Designing a Minibinder Against an Alphaproteobacterial Toxin

The target is a toxin from Alphaproteobacteria, possibly a single domain of it.

Target sequence: MKSIKYARQANADLEDITDYTARTWGAQQAKKYIREIRAQVASIANGDAVYQPLQVARSGMFKCRVNRHLVIFEQTNDEIRIIRILHEAMDVPRQITS

Starting binder sequence: RLRFLRRIRAETPEARRLVREIYDVVRRLEAIEPPEFAEVIEILLESQAEEGGDPVTILRNVLDAARVRLERARARRAAQ

Co-folded model of the target and the binder:
């Protein structure tokens, strides 16, 4: 099972998602959704998740879907590094290169 | 408000400093954007605490993310 690290930008994405979800559907729904995202990240780290290479990235970057969001990550032999957590409607190439 | 944050602030000088910095960032962000940012921080602290880990590391991650959010909010306001 690989270790998990979140980049500063990914943690900020989580705060943004929490804020939007809480304002739109309430605090309980936000709690559930954040737990769902973290559970999927754990599944990536233990080898239970299905994910795809990120087409616009050179190598070592992947995307994994959680509901309406994509978890963008890199991995090494020992580590999963969460780079961004982006809404599916976002322009992923632009969000990563910015 | 921020009950989880209050529970861990007394453990070390570093934790107390990080708590003060988080409060400062929350106050600044709430002056720019709609209320409820404190609730957002509480939700994320609870979820990270459920996973376990070092309290100082959890506080630093939250502070760093809140600072990024503050920077983004300032940039949005400057573009208006």
């Amino acid at each position: 099972m690989k270790s998990i690290k979140y980049a500063r930008q990914a943690n900020a994405d989580l705060e943004d998602i929490t804020d939007y979800t809480a304002r739109t559907w309430g605090a309980q729904q936000a709690k559930k959704y954040i737990r769902e995202i973290r559970a999927q990240v754990a599944s990536i780290a233990n080898g239970d998740a299905v994910y795809q290479p990120l087409q616009v990235a050179r190598s070592g970057m992947f995307k994994c879907r959680v509901n309406r969001h994509l978890v963008i990550f890199e991995q090494t032999n020992d580590e999963i590094r969460i780079i961004r957590i982006l809404h599916e409607a976002m322009d992923v190439p632009r969000q990563i290169t910015s | 408000r921020l009950r989880f944050l209050r529970r861990i602030r007394a453990e070390t000088p570093e934790a107390r400093r990080l708590v003060r910095e988080i409060y400062d960032v929350v106050r600044r962000l709430e002056a720019i954007e709609p209320p409820e940012f404190a609730e957002v921080i509480e939700i994320l602290l609870e979820s990270q605490a459920e996973e376990g880990g070092d309290p100082v590391t959890i506080l630093r991650n939250v502070l760093d993310a809140a600072r990024v959010r503050l920077e983004r909010a300032r940039a949005r306001r400057a573009a208006q």

Every structure and every shift in binding described here is a computed prediction, not a measurement.

Step 1. Q: If we introduce F37K and Q48E into the starting binder, should we expect it to improve? A: Yes, improvement is expected. On binder helix 3, Q48 only grazes target N11 and R38, whereas E48 forms a salt bridge with R38. F37 brushes target E15, and K37 brushes target D19. Both new charges complement their surroundings, but the pose also shifts, and neither change can be credited alone. This variant becomes the parent, the best design so far, on which new changes are made and judged.

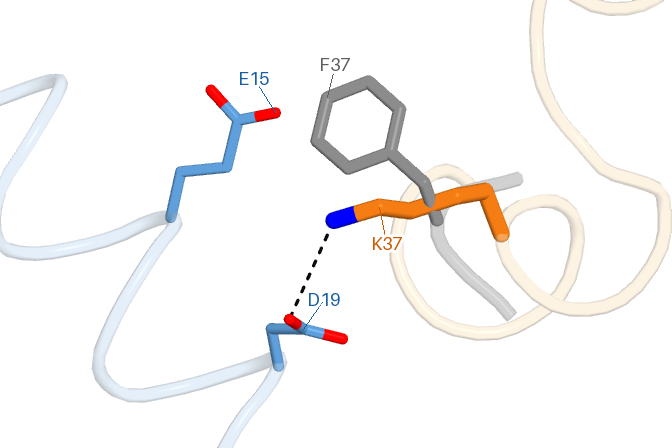
F37K near target E15 and D19, with the old side chain gray, the new one orange and target residues blue. These views use one predicted model apiece and draw its polar contacts as dashes; only those that persist from model to model count as bonds in the text.

Step 2. Q: Is predicted binding enhanced by K37Y with E48D? A: No, it is greatly diminished. The variant has no reliable placement on the target. Tyrosine removes a positive charge near target D19, and aspartate shortens the side chain reaching target R38, but their effects cannot be separated. The parent stays.

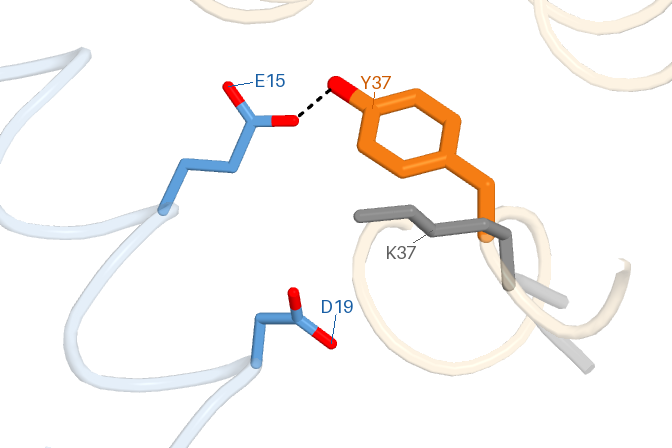
K37Y with target E15 and D19.

Step 3. Q: Is L44V predicted to strengthen or weaken binding? A: It is predicted to weaken it. From helix 3, L44 rests against target L14, E15 and T18. V44 keeps no lasting contact, and the binder sits differently. Valine is probably too short to fill this spot, so leucine remains.

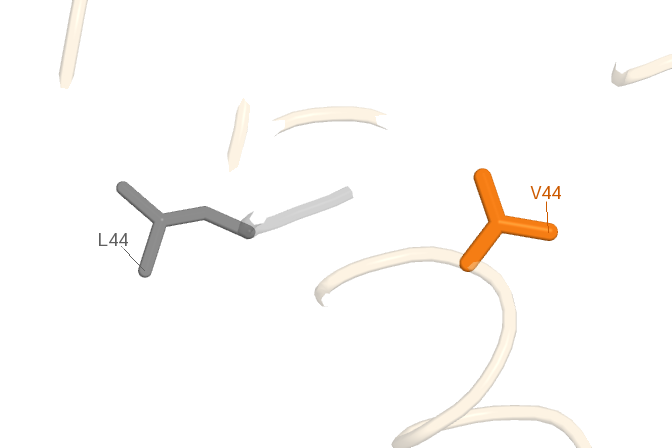
L44V, with the old binder laid onto the new pose.

Step 4. Q: If we introduce R3E, K37R, L45I and E48R, should we expect improvement? A: No, expect a decline. R48 touches target Y6 and hydrogen-bonds to target N11, but trades the salt bridge with target R38 for a pairing of like charges. R37 likewise lies near target R23. Binder positions 3 and 45 stay off the interface. Repulsion is a plausible cause, and all four changes are dropped.

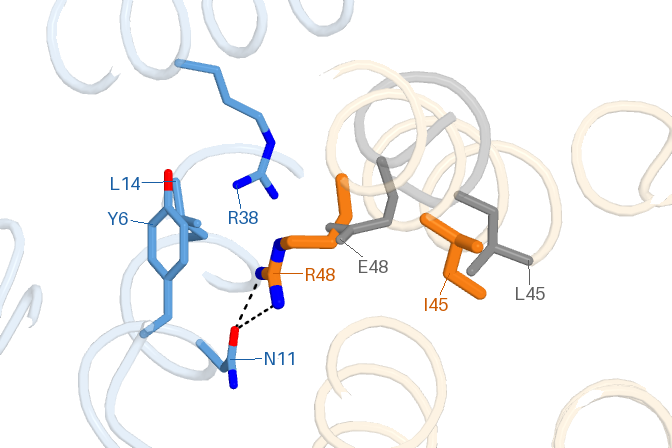
E48R and L45I with target Y6, N11, L14 and R38.

Step 5. Q: Is predicted binding enhanced by K37E, I43Q, E46D and E50P? A: No, it is sharply diminished. No dependable pose emerges, and the suspects are several. E37 brings negative charge toward target D19. Q43 puts a polar group where isoleucine lies against target T18, A27, A30 and K31. P50 gives up a salt bridge with target R35 and may disturb helix 3, while D46 shortens a marginal contact. None is kept.

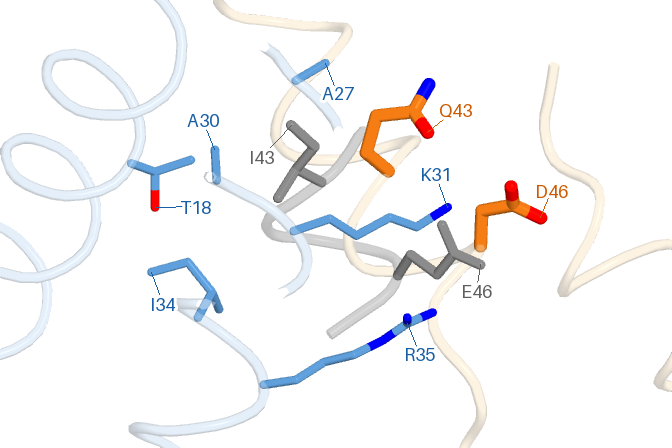
I43Q and E46D laid onto the parent's pose, with target T18, A27, A30, K31, I34 and R35.

Step 6. Q: Is R69F predicted to strengthen or weaken binding? A: It is predicted to strengthen it. On helix 4, both side chains lie against target E15, but the parent's arginine forms no salt bridge there, so a flat ring may cover that surface better. Elsewhere, binder I43 gains target I34 and binder E46 pairs with target R35, though some other packing is lost. F69 is carried forward.

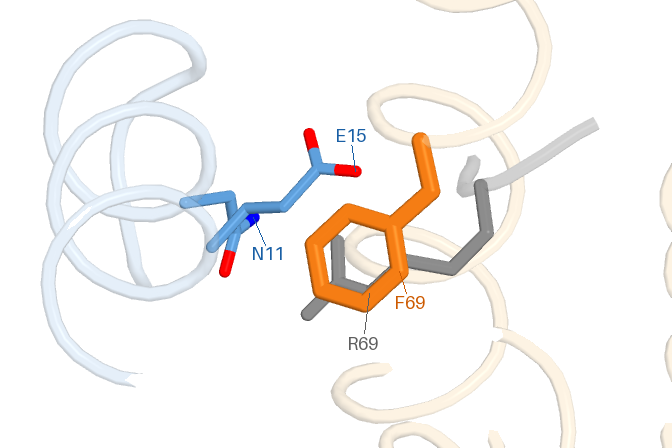
R69F with target N11 and E15.

Step 7. Q: If we introduce L44F, should we expect improvement? A: No, expect a steep decline. L44 contacts target L14, while F44 also reaches target N11 and I34. However, binder I43 loses target I34, and binder E46 loses target R35. The ring probably forces its neighbors out of place. Since valine also fares worse, this site seems to suit leucine's size and shape, and L44 stays.

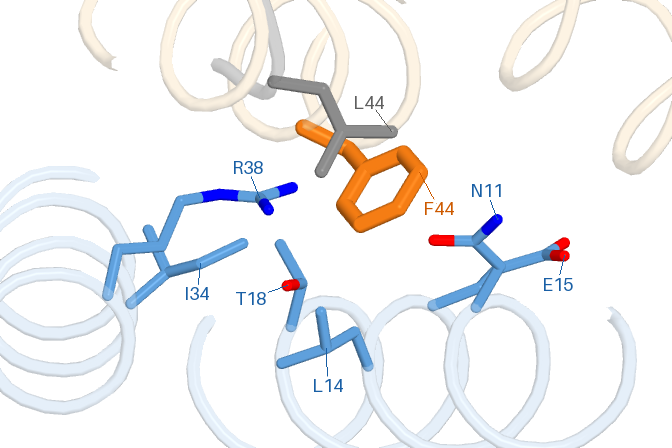
L44F with target N11, L14, E15, T18, I34 and R38, the old binder laid onto the new pose.

Step 8. Q: Is predicted binding enhanced by E48D with N61V? A: No, it is essentially unaltered. D48 preserves the salt bridge with target R38, while V61, on helix 4, loses asparagine's hydrogen bond to the backbone of target I4. Aspartate can evidently serve here, which casts suspicion on K37Y in step 2, although the parents differ. Neither change is adopted.

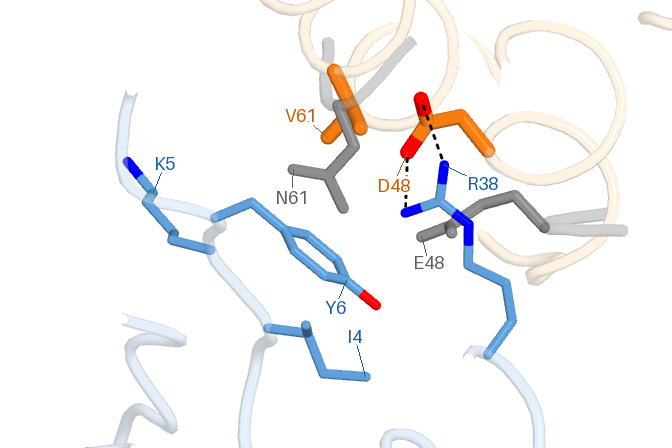
E48D and N61V with target I4, K5, Y6 and R38.

Step 9. Q: Is V19A predicted to strengthen or weaken binding? A: It is predicted to strengthen it. Position 19, on binder helix 2, has no stable target contact as either residue. Binder E36 gains contact with target A22, but binder E33 moves unfavorably close to target E15 and D19. The contacts do not explain the gain, though altered packing within the binder might. A19 joins the parent.

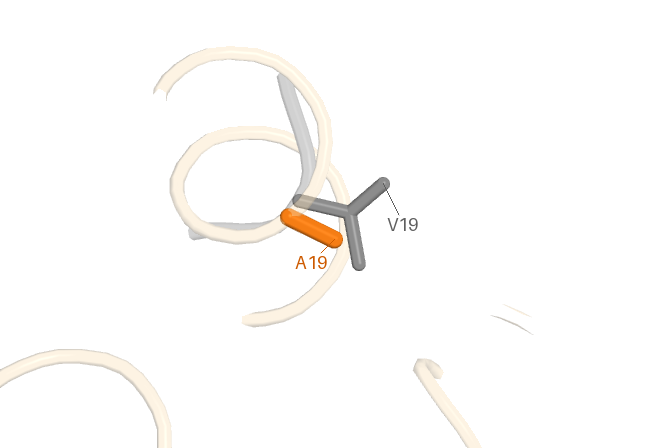
V19A in the binder.

Step 10. Q: If we introduce E33A, A38I, E39R and R60E, should we expect improvement? A: Yes, improvement is expected. A33 removes a loop charge near acidic target E15 and D19. On helix 4, E60 forms a salt bridge with target K5, where arginine had no regular partner. Against that, R39 gives up glutamate's salt bridge with target K31 and only skims target A27. Binder I38 stays off the interface. Better charge matching at 33 and 60 may explain the gain, but neither is tested alone. All four are kept.

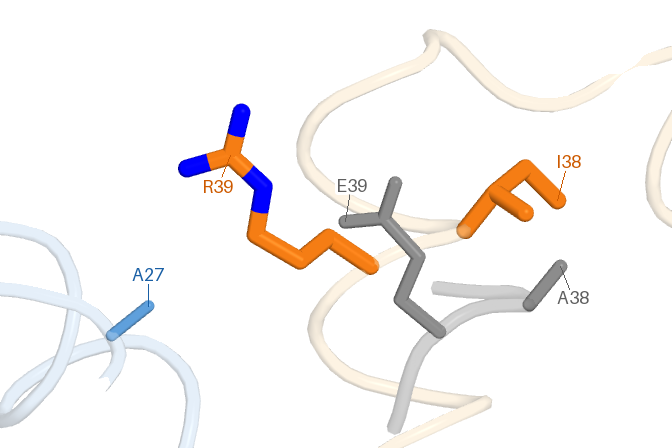
E39R and A38I with target A27, the old binder laid onto the new pose.

Step 11. Q: Is predicted binding enhanced by A65L? A: No, it is greatly diminished. On helix 4, A65 just reaches target N11, while L65 presses against it. Binder E48 and E51 lose target Y6, and binder E60 loses target K5. The added bulk probably wedges the binder away from the target's strand, so alanine remains.

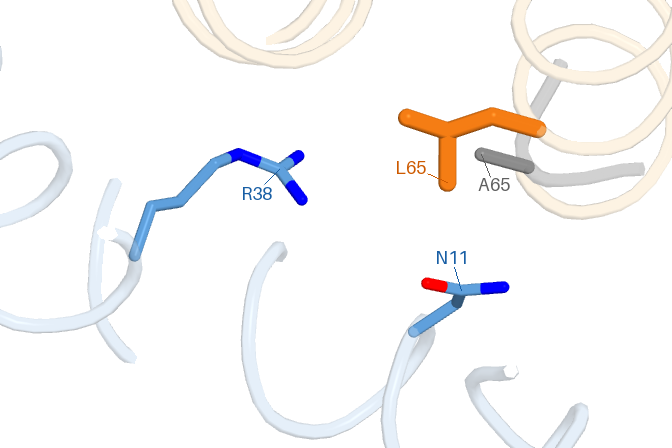
A65L with target N11 and R38.

Step 12. Q: Is the variant with Y23R, K37R, E48L and F69N predicted to strengthen or weaken binding? A: It is predicted to weaken it. R37 keeps lysine's salt bridges with target E15 and D19, and binder position 23 stays off the interface. L48 still lies against target Y6 and R38 but cannot form the salt bridge. N69 keeps target E15 but loses the ring's contact with target N11. The losses at 48 and 69 are the likelier causes, and the parent stands.

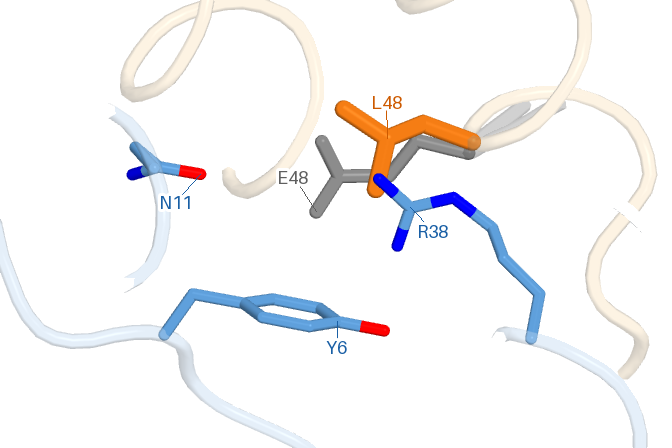
E48L with target Y6, N11 and R38.

Step 13. Q: If we introduce R72K, should we expect improvement? A: No, expect a decline. From helix 4, R72 rests on target A12 and forms salt bridges with both target E15 and D16. K72 touches A12 and E15 but pairs only with D16. Arginine's broad charged group seems better able to span both acids, so it stays.

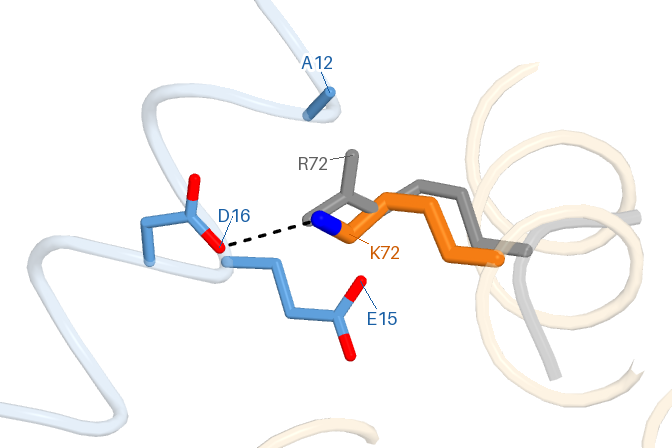
R72K with target A12, E15 and D16.

Step 14. Q: Is predicted binding enhanced by R6D with A10P? A: No, it is essentially unaltered. These positions, in binder helix 1 and the following loop, make no persistent target contact before or after, which probably explains the tolerance. The parent is retained.

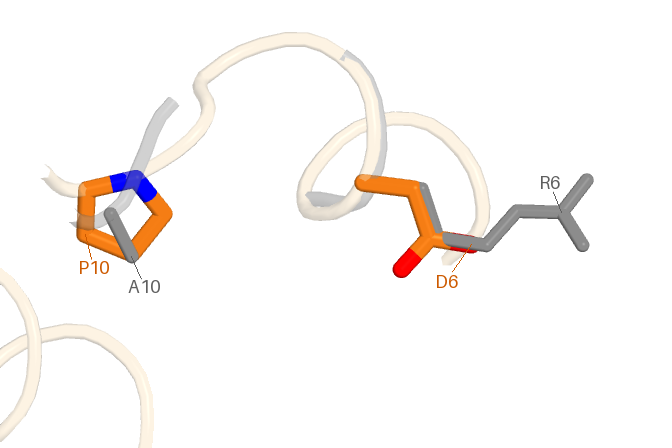
R6D and A10P in the binder.

Step 15. Q: Is I43Y predicted to strengthen or weaken binding? A: It is predicted to weaken it greatly. I43 nestles against target T18, K31 and I34, whereas Y43 keeps only K31 and I34. Binder L44 also loses target E15 and T18, and binder V40 loses target D19. The large ring probably lifts this stretch of helix 3, so isoleucine stays.

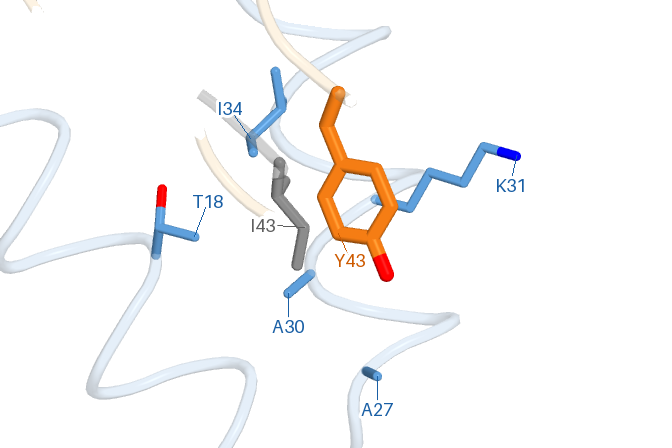
I43Y with target T18, A27, A30, K31 and I34.

Step 16. Q: If we introduce E11R and D64N, should we expect improvement? A: No, expect no meaningful change. Binder loop position 11 stays clear of the target, and N64, on helix 4, loses only aspartate's faint touch on target N11. Neither change is kept.

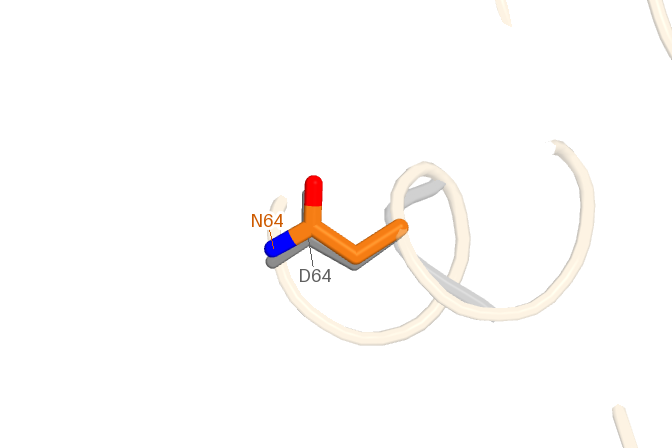
D64N in the binder.

The best design comes from step 10 and carries V19A, E33A, F37K, A38I, E39R, Q48E, R60E and R69F. It is predicted to bind far better than the starting binder, with a confidently modelled interface.

Final sequence: RLRFLRRIRAETPEARRLAREIYDVVRRLEAIAPPEKIRVIEILLESEAEEGGDPVTILENVLDAARVFLERARARRAAQ

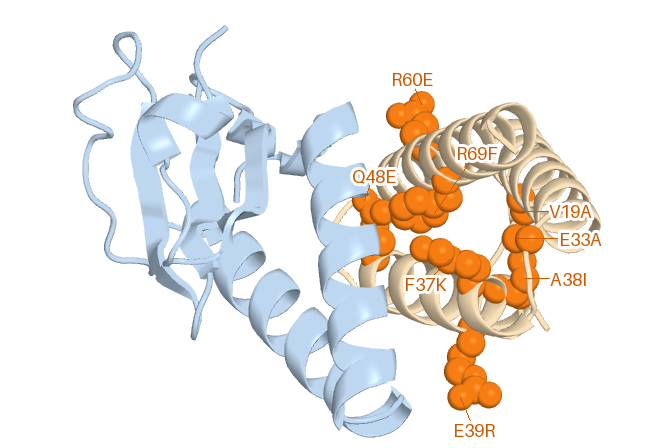
The final complex, with the target pale blue, the binder pale orange and side chains that differ from the start as orange spheres.

The predictions favor a snug hydrophobic center on binder helix 3, with V40, I43 and L44 covering target L14, T18 and I34. On helix 4, they favor a small residue at 65 and phenylalanine at 69, against target N11 and E15.

Around that center, they favor complementary charges. Binder K37, R72 and R76 meet the target's acidic E15, D16 and D19, with arginine preferred over lysine at 72. Binder acids at 48, 50, 60 and 71 pair with target R38, R35, K5 and R8, respectively, while binder S47 and E51 hydrogen-bond to target R38 and Y6. Some of these contacts are supported only by the modelled structure or by combined changes.

The predictions argue against enlarging binder positions 43, 44 or 65, shrinking 44, losing the acid at 48, or placing acids beside target E15 and D19. A side chain that touches more of the target can still lower predicted binding if it displaces its neighbors.